Shaping a minibinder to the helical surface of Bro12

The site on Ascovirus Bro12 poses a problem of mixed chemistry: its helices expose aromatic and aliphatic side chains among charged ones. A binder has to cover the oily patches without leaving polar groups buried and unpaired. Here a helical minibinder of 63 residues is varied against that surface.

Target sequence: MLHGLKLKMYSSLFSVTPLESDGEAYNFECWCIVTSKGDLFLKTSEFLTQSGYRRPGVLMNFVPGDWAYTWEHLTETYHNISIDEATIVRPRWKKTTKFVNELGFHFLMGRSNRVVARRFSTYVYTKVLPAVKARAEHIVKKNCTRDSYAVLFCVRFP

Starting binder: MSAASRYALEQLPLIMDYHRKHKGYKDAALIVLNFLLFVAEIQGDKELARQIREAIREVEESQ

Predicted starting complex, target first:
């Protein structure tokens, strides 16, 4: 048993109680893609920036390859990613724009021990993810009769 | 149960299914599981924390 070293390291990362940001404004967009297969992909740049990473591309090199995606990969895989009607503006992203699936997201949120990252992670898991999942479920219900789809949507915060 | 605890509870079977089906990702699964454990502990959800600790043990004892 790896007594304490890995658990202590990860527990130490989050040993300080993250503060809920009741009065703090996180002002960002969370861009997501939900698919007919139940996949959820999240654009990484916005939440990595809020987590305090200045060079998120370096961090992306540590994400297991099966959990990391590019905009090009996603558009080639799904051929036609439609835009959710509540999303006002279609983005103009580079082919190399990075996404992760949900497991990649948890991996990225779990890598940093900085107070900034821990406060943001608490906000994400208490406010952001519930809103994202609720919107994704609405989209899935709206498309439940379709055989195949991928829908891009954005949830803005506050 | 808090929204954060509910979300962590939903994610737990996803990471365990992935671990059971894929070799070579043990350390990444542990990072994810330890983060979910942190969420459960911060929210005070002792039963969820217990479930996640059992999942961590399963991963640590696997090949």
């Amino acid at each position: 048993m790896l007594h304490g070293l890995k658990l202590k390291m990860y527990s130490s990362l989050f040993s300080v109680t993250p503060l809920e940001s009741d009065g703090e404004a996180y002002n960002f967009e969370c861009w997501c893609i939900v698919t007919s297969k139940g996949d959820l992909f999240l654009k990484t740049s916005e939440f990595l920036t809020q987590s305090g990473y200045r060079r998120p591309g370096v961090l992306m090199n540590f994400v297991p390859g099966d959990w990391a995606y590019t905009w090009e990969h996603l558009t080639e895989t799904y051929h036609n990613i439609s835009i959710d009607e509540a999303t006002i503006v279609r983005p103009r992203w580079k082919k190399t724009t990075k996404f992760v699936n949900e497991l990649g997201f948890h991996f990225l949120m779990g890598r940093s021990n900085r107070v900034v990252a821990r406060r943001f992670s608490t906000y994400v898991y208490t406010k952001v993810l519930p809103a994202v999942k609720a919107r994704a479920e609405h989209i899935v219900k709206k498309n439940c009769t379709r055989d195949s789809y991928a829908v891009l949507f954005c949830v803005r915060f506050p | 149960m808090s929204a954060a605890s509910r979300y962590a509870l939903e994610q737990l079977p996803l990471i365990m299914d992935y671990h059971r089906k894929h070799k070579g990702y043990k350390d990444a699964a542990l990072i994810v599981l330890n983060f979910l454990l942190f969420v459960a502990e911060i929210q005070g959800d002792k039963e969820l924390a217990r479930q996640i600790r059992e999942a961590i043990r399963e991963v640590e004892e696997s090949q």

All structures and binding effects described here, however plausible, are computed rather than measured. Each mutant is built on and compared with the template, the best design up to that point. Mutations always refer to the binder.

1. F38N/E60K is predicted to be neutral. In binder helix 2, Phe38 rests against the target's Phe14, and asparagine keeps that contact while also reaching target Pro18. Position 60, in helix 3, makes no lasting contact with either charge. The aromatic ring at 38 seems dispensable here, and the template stays as it is.

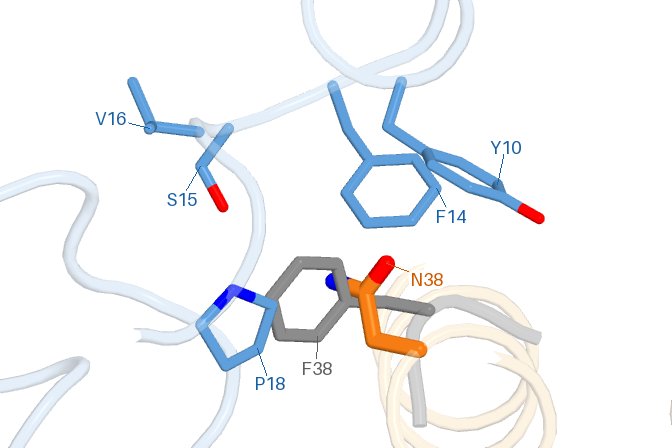
F38N near target Phe14 and Pro18, with the old side chain in gray, the new one in orange and target residues in blue. Only one of the repeated predictions is pictured each time, with dashes for its possible hydrogen bonds; the text counts only contacts that most of the models share.

2. A3Y/I15A/I31W has lower predicted affinity and is set aside. In the template, Ala3 meets target Pro130, Ile15 covers target Trp67 and Leu103, and Ile31 fits against target Tyr10, Phe107, Gly110 and Arg111. The mutant cannot be placed reliably. Shrinking one fitted side chain while enlarging two others could spoil the match, but the effects cannot be separated.

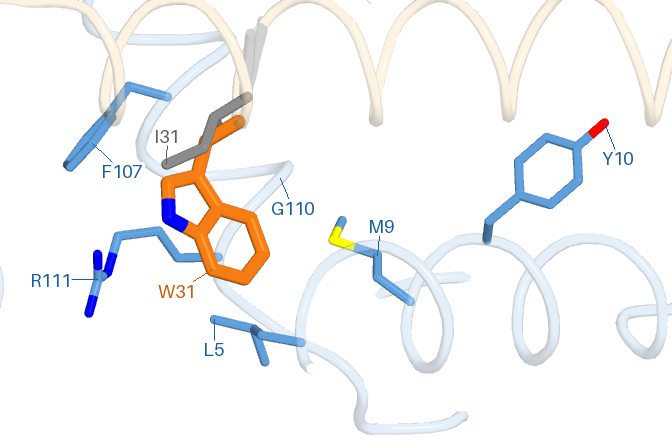
I31W beside target Tyr10, Phe107, Gly110 and Arg111.

3. A4D/D27Q is predicted to be tolerated, leaving the template unchanged. Binder Ala4 lies against target Tyr125, whereas aspartate only grazes that ring and Thr126. Gln27 gives up the salt bridge from Asp27 to target Lys6, and binder Ala3 leaves target Pro130. None of these contacts appears essential.

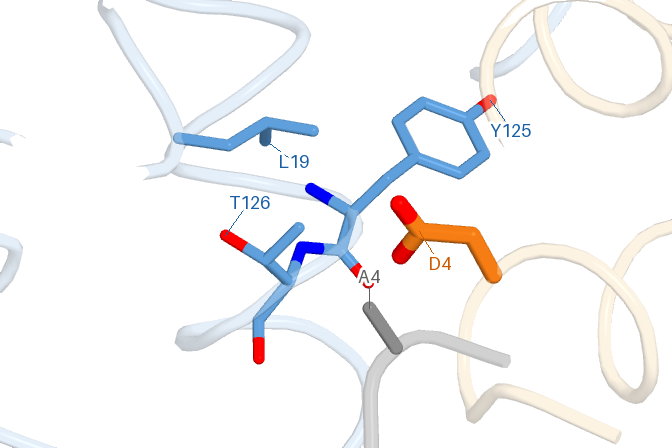
A4D with target Leu19, Tyr125 and Thr126.

4. With D27S/V39G, predicted affinity is much higher. Serine drops the salt bridge to target Lys6, and glycine all but removes the contact Val39 had with target Tyr125. Meanwhile, the backbone of binder Phe35 gains a hydrogen bond to that tyrosine, and binder Phe38 reaches target Ser121. Binder Tyr7 loses its contact with target Tyr125, and binder Gln11 its hydrogen bond to target His106. Removing the branched valine may let helix 2 settle better, though neither mutation is tested alone. This mutant becomes the template.

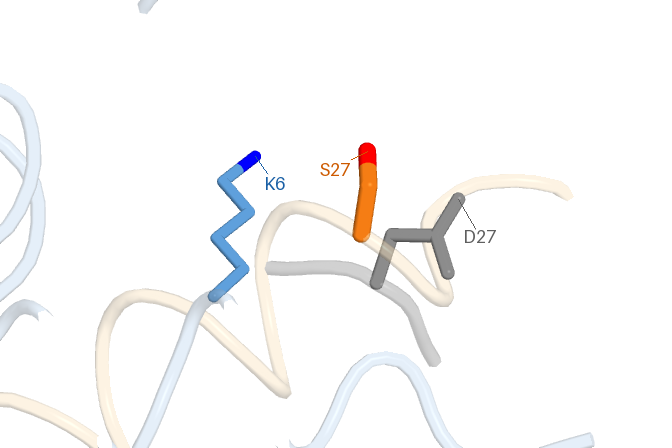
D27S and target Lys6.

5. The calculation strongly disfavors L30M/I31M/G39Y, which is not kept. Binder Leu30 has no persistent partner, Ile31 sits on target Phe107, Gly110 and Arg111, and Gly39 skims target Tyr125. No trustworthy arrangement emerges for the mutant. A large ring at 39 might crowd the target's tyrosine, although replacing Ile31 with flexible methionine could also matter.

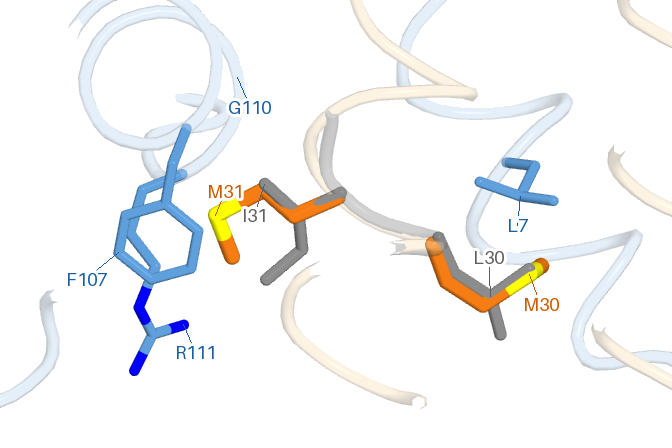
I31M and L30M, overlaid on the template's pose, near target Leu7, Phe107, Gly110 and Arg111.

6. F35M leaves predicted affinity about the same. Binder Phe35 spans target His106, Met109, Gly110, Ser121 and Tyr125. Methionine, also nonpolar, covers most of this patch and adds target Phe14, but lacks the Ser121 contact and the backbone hydrogen bond. Binder Ala4, Gln11 and Ile31 also shed contacts. An aromatic ring is apparently unnecessary at 35, and the template is retained.

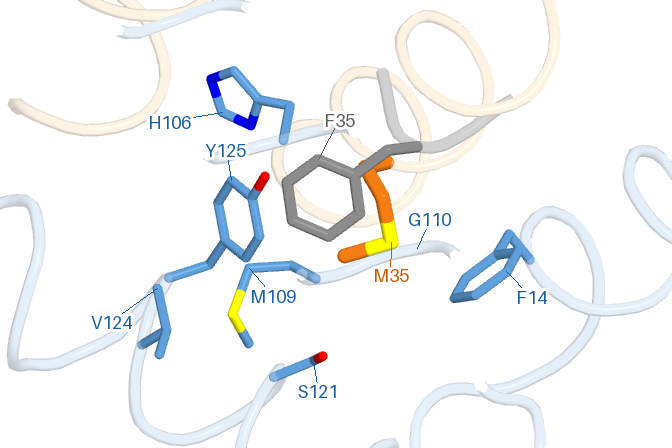
F35M among target Phe14, His106, Met109, Gly110, Ser121 and Tyr125.

7. N34R/F38E/E41S is predicted to be highly damaging and is dropped. Glu38 trades the phenylalanine's packing against target Arg118, Ser121 and Tyr125 for a salt bridge to Arg118. Binder Arg34 and Ser41, at previously unengaged positions, only brush the target, while the binder's Phe35 hydrogen bond and Ala3 contact disappear. The ion pair may not repay the lost packing and the cost of stripping water from charged groups.

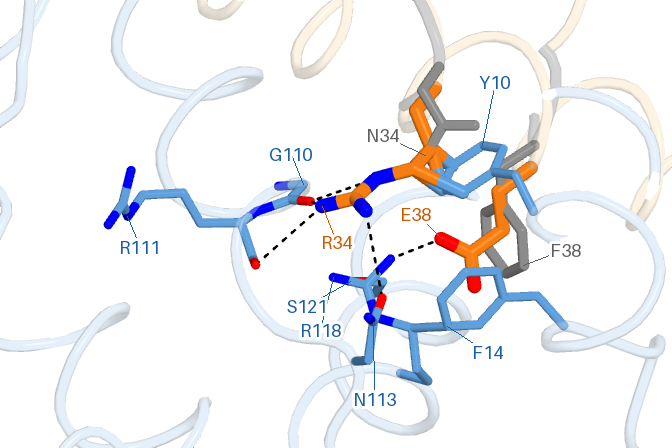
F38E and N34R with target Tyr10, Gly110, Arg118 and Ser121.

8. F38M/E60T is neutral in the calculation, so the template stands. Met38 touches target Arg118 and Ser121 more lightly than phenylalanine does, and position 60 still has no partner. New contacts may compensate: binder Leu30 meets target Phe14, and binder Asn34 hydrogen-bonds to the backbone of target Gly110.

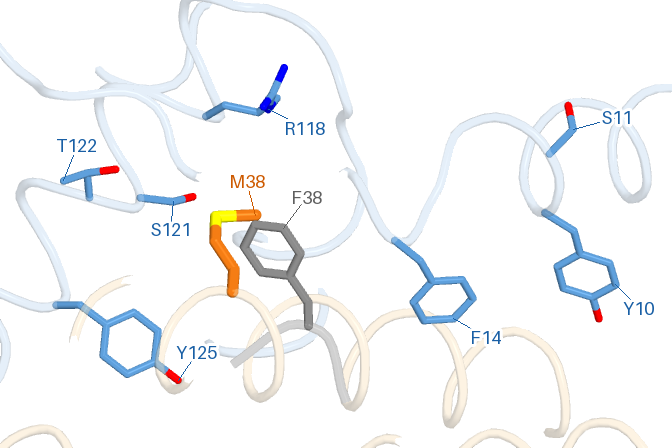
F38M near target Phe14, Arg118, Ser121 and Tyr125.

9. For Y7Q, predicted affinity is much lower. Tyr7, in binder helix 1, lies along target Leu129, Pro130 and Lys133 and hydrogen-bonds to the proline's backbone. The mutant yields no dependable model of the complex. Glutamine can form hydrogen bonds but has neither the reach nor the broad face of tyrosine, a likely reason for the loss. Tyr7 stays.

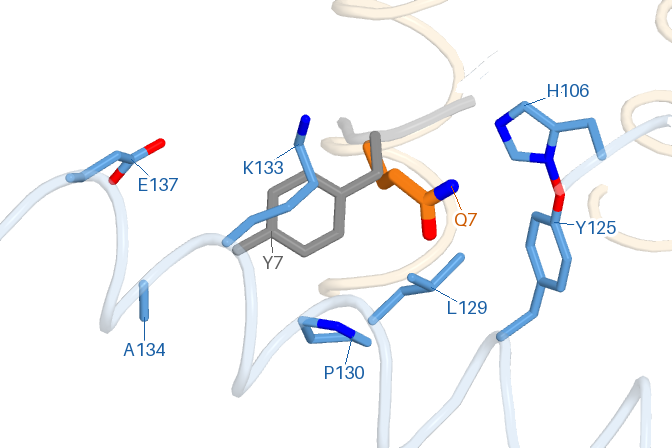
Y7Q beside target His106, Leu129, Pro130 and Lys133.

10. A4Y/A28S is predicted to be strongly deleterious and is discarded. Binder Tyr4 keeps target Tyr125 and adds Leu129, while binder Ser28 keeps target Trp67 and Phe107 but loses Pro64. Binder Tyr7 gains target Glu102 as binder Ala3 leaves target Pro130. A hydroxyl may suit the nonpolar niche around 28 poorly, or bulk at 4 may displace helix 1.

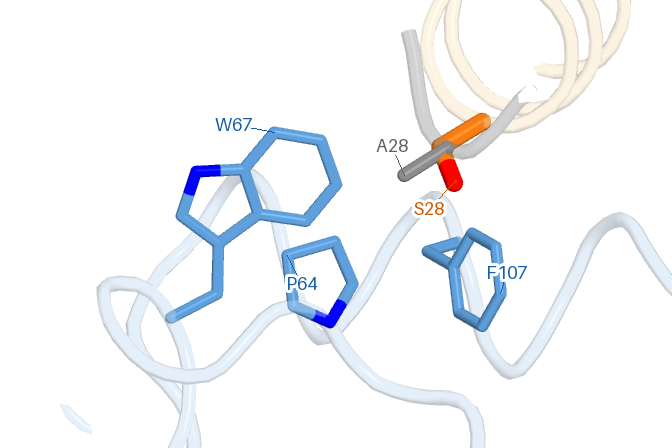
A28S with target Pro64, Trp67 and Phe107.

11. L36V/F38L is heavily disfavored by the calculation and goes no further. Binder Leu36 presses on target His106, which the shorter valine scarcely reaches. Leu38 contacts target Pro18 in place of Arg118, Ser121 and Tyr125. Since position 38 accepts asparagine and methionine in other mutants, suspicion falls on valine, which also forms helices less readily, but this pair does not isolate it.

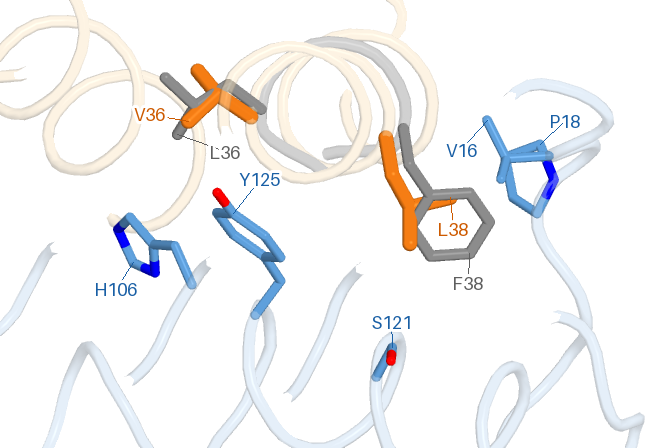
F38L and L36V, with the old binder overlaid on the new pose, near target Pro18, His106, Ser121 and Tyr125.

12. E10S/A29K/F35A is predicted to be beneficial. Ser10 gives up a salt bridge to target Lys133, Lys29 newly grazes target Trp67, and Ala35 retains only target His106 from the phenylalanine's broad patch. Binder Ala3 and Ala4 also lose packing. In return, binder Gln11 hydrogen-bonds to target His106, and binder Tyr18 and Val32 close onto target Leu103. Less bulk at 35 may allow the helices to reseat, but the credit belongs to the set, and all three mutations enter the template.

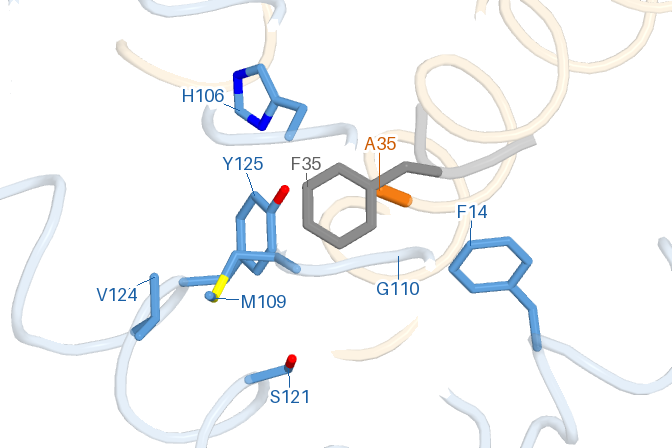
F35A among target His106, Met109, Gly110, Ser121 and Tyr125.

13. A8I is predicted to be advantageous and is carried forward. Alanine at this helix 1 position has no stable target contact, and isoleucine only just reaches target Tyr125, while binder Ile42 loses target Thr126. These contacts do not explain the gain.

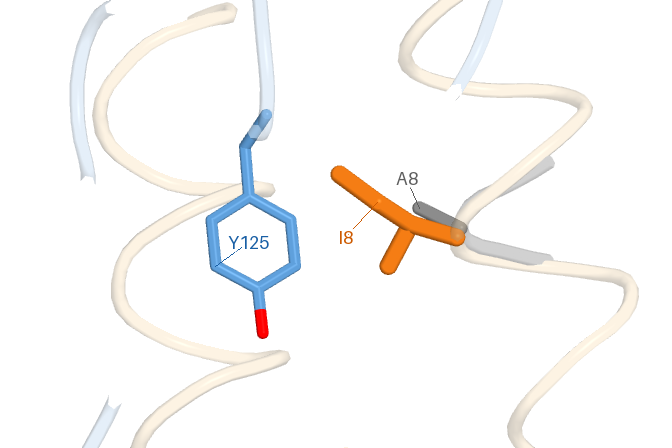
A8I and target Tyr125.

14. E41N makes little difference to predicted affinity and is not adopted. Binder Glu41 has no regular partner, and asparagine merely skims target Val16. Charge probably matters little at this edge of helix 2.

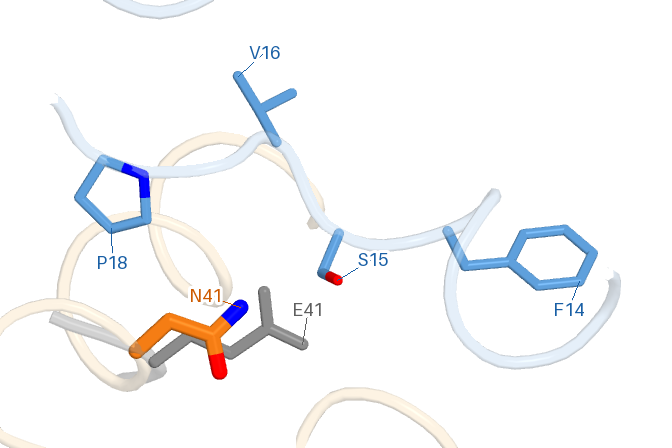
E41N near target Phe14, Ser15, Val16 and Pro18.

15. A28G is predicted to be tolerated. The methyl group of binder Ala28 nestles among target Pro64, Trp67 and Phe107, whereas glycine has only faint contact with the two aromatic residues. That packing seems to contribute little on balance, and the template keeps alanine.

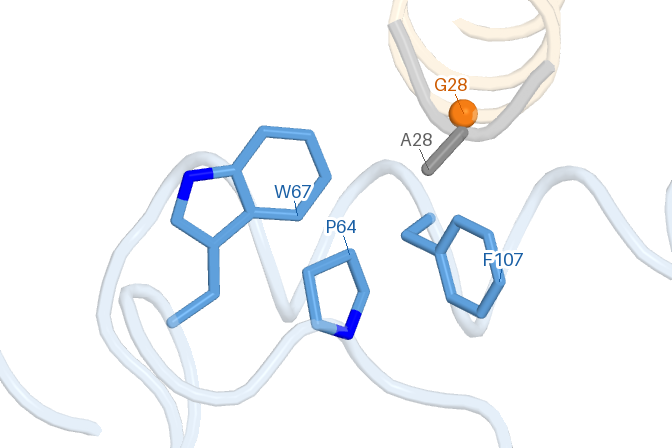
A28G beside target Pro64, Trp67 and Phe107.

16. Predicted affinity is lower for A4V/A35K. Binder Val4 sits more firmly on target Tyr125 than alanine does, and binder Gln11 gains target Glu102. Lys35 leaves target His106 for Met109, Gly110 and Tyr125, hydrogen-bonding to target Ser121 and the Met109 backbone. Confining a charge there may cost more than these contacts return, though valine could share responsibility. Neither mutation is kept.

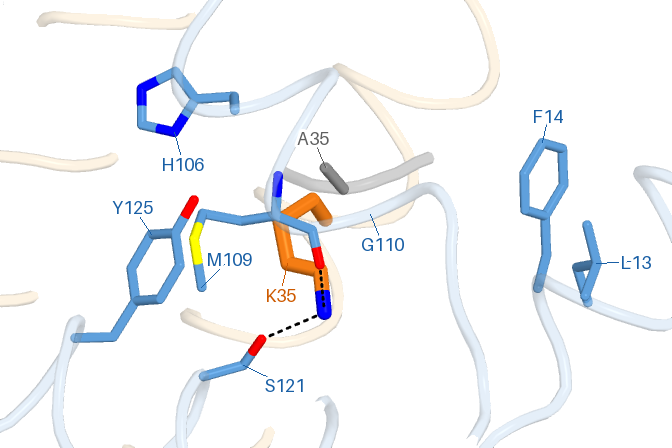
A35K among target His106, Met109, Gly110, Ser121 and Tyr125.

The best design is mutant 13, which carries A8I/E10S/D27S/A29K/F35A/V39G. Its interface is modelled with confidence, and its predicted affinity is much higher than that of the starting binder.

Final binder: MSAASRYILSQLPLIMDYHRKHKGYKSAKLIVLNALLFGAEIQGDKELARQIREAIREVEESQ

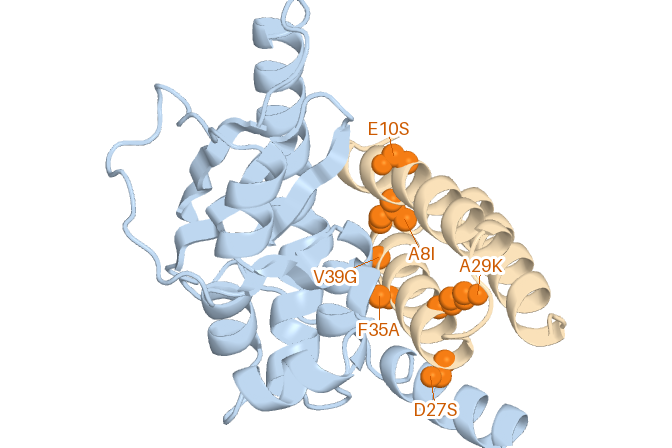
The final complex, with the target in pale blue, the binder in pale orange and side chains that differ from the start as orange spheres.

The predictions favor a binder that covers target Trp67, Leu103 and Phe107 with largely nonpolar side chains, here Leu14, Ile15, Tyr18, Ala28, Ile31 and Val32. Hydrogen bonds border this patch, from binder Tyr7 and Gln11 to target Glu102 and His106, and from binder Tyr18 to target Asp66. Tyrosine at 7 has the clearest individual support. Binder Leu36 adds packing against target His106, while binder Phe38 and Ile42 extend the interface toward target Phe14, Pro18 and Thr122.

The calculations also favor isoleucine at binder position 8 and, as parts of combined changes, small residues at 35 and 39. Either alanine or glycine serves at 28, and salt bridges to target Lys6 and Lys133 appear expendable. On the less certain evidence of grouped mutations, the changes to avoid are large rings at 31 or 39, shorter side chains at 15 or 36, a hydroxyl at 28, and charge at 35 or 38.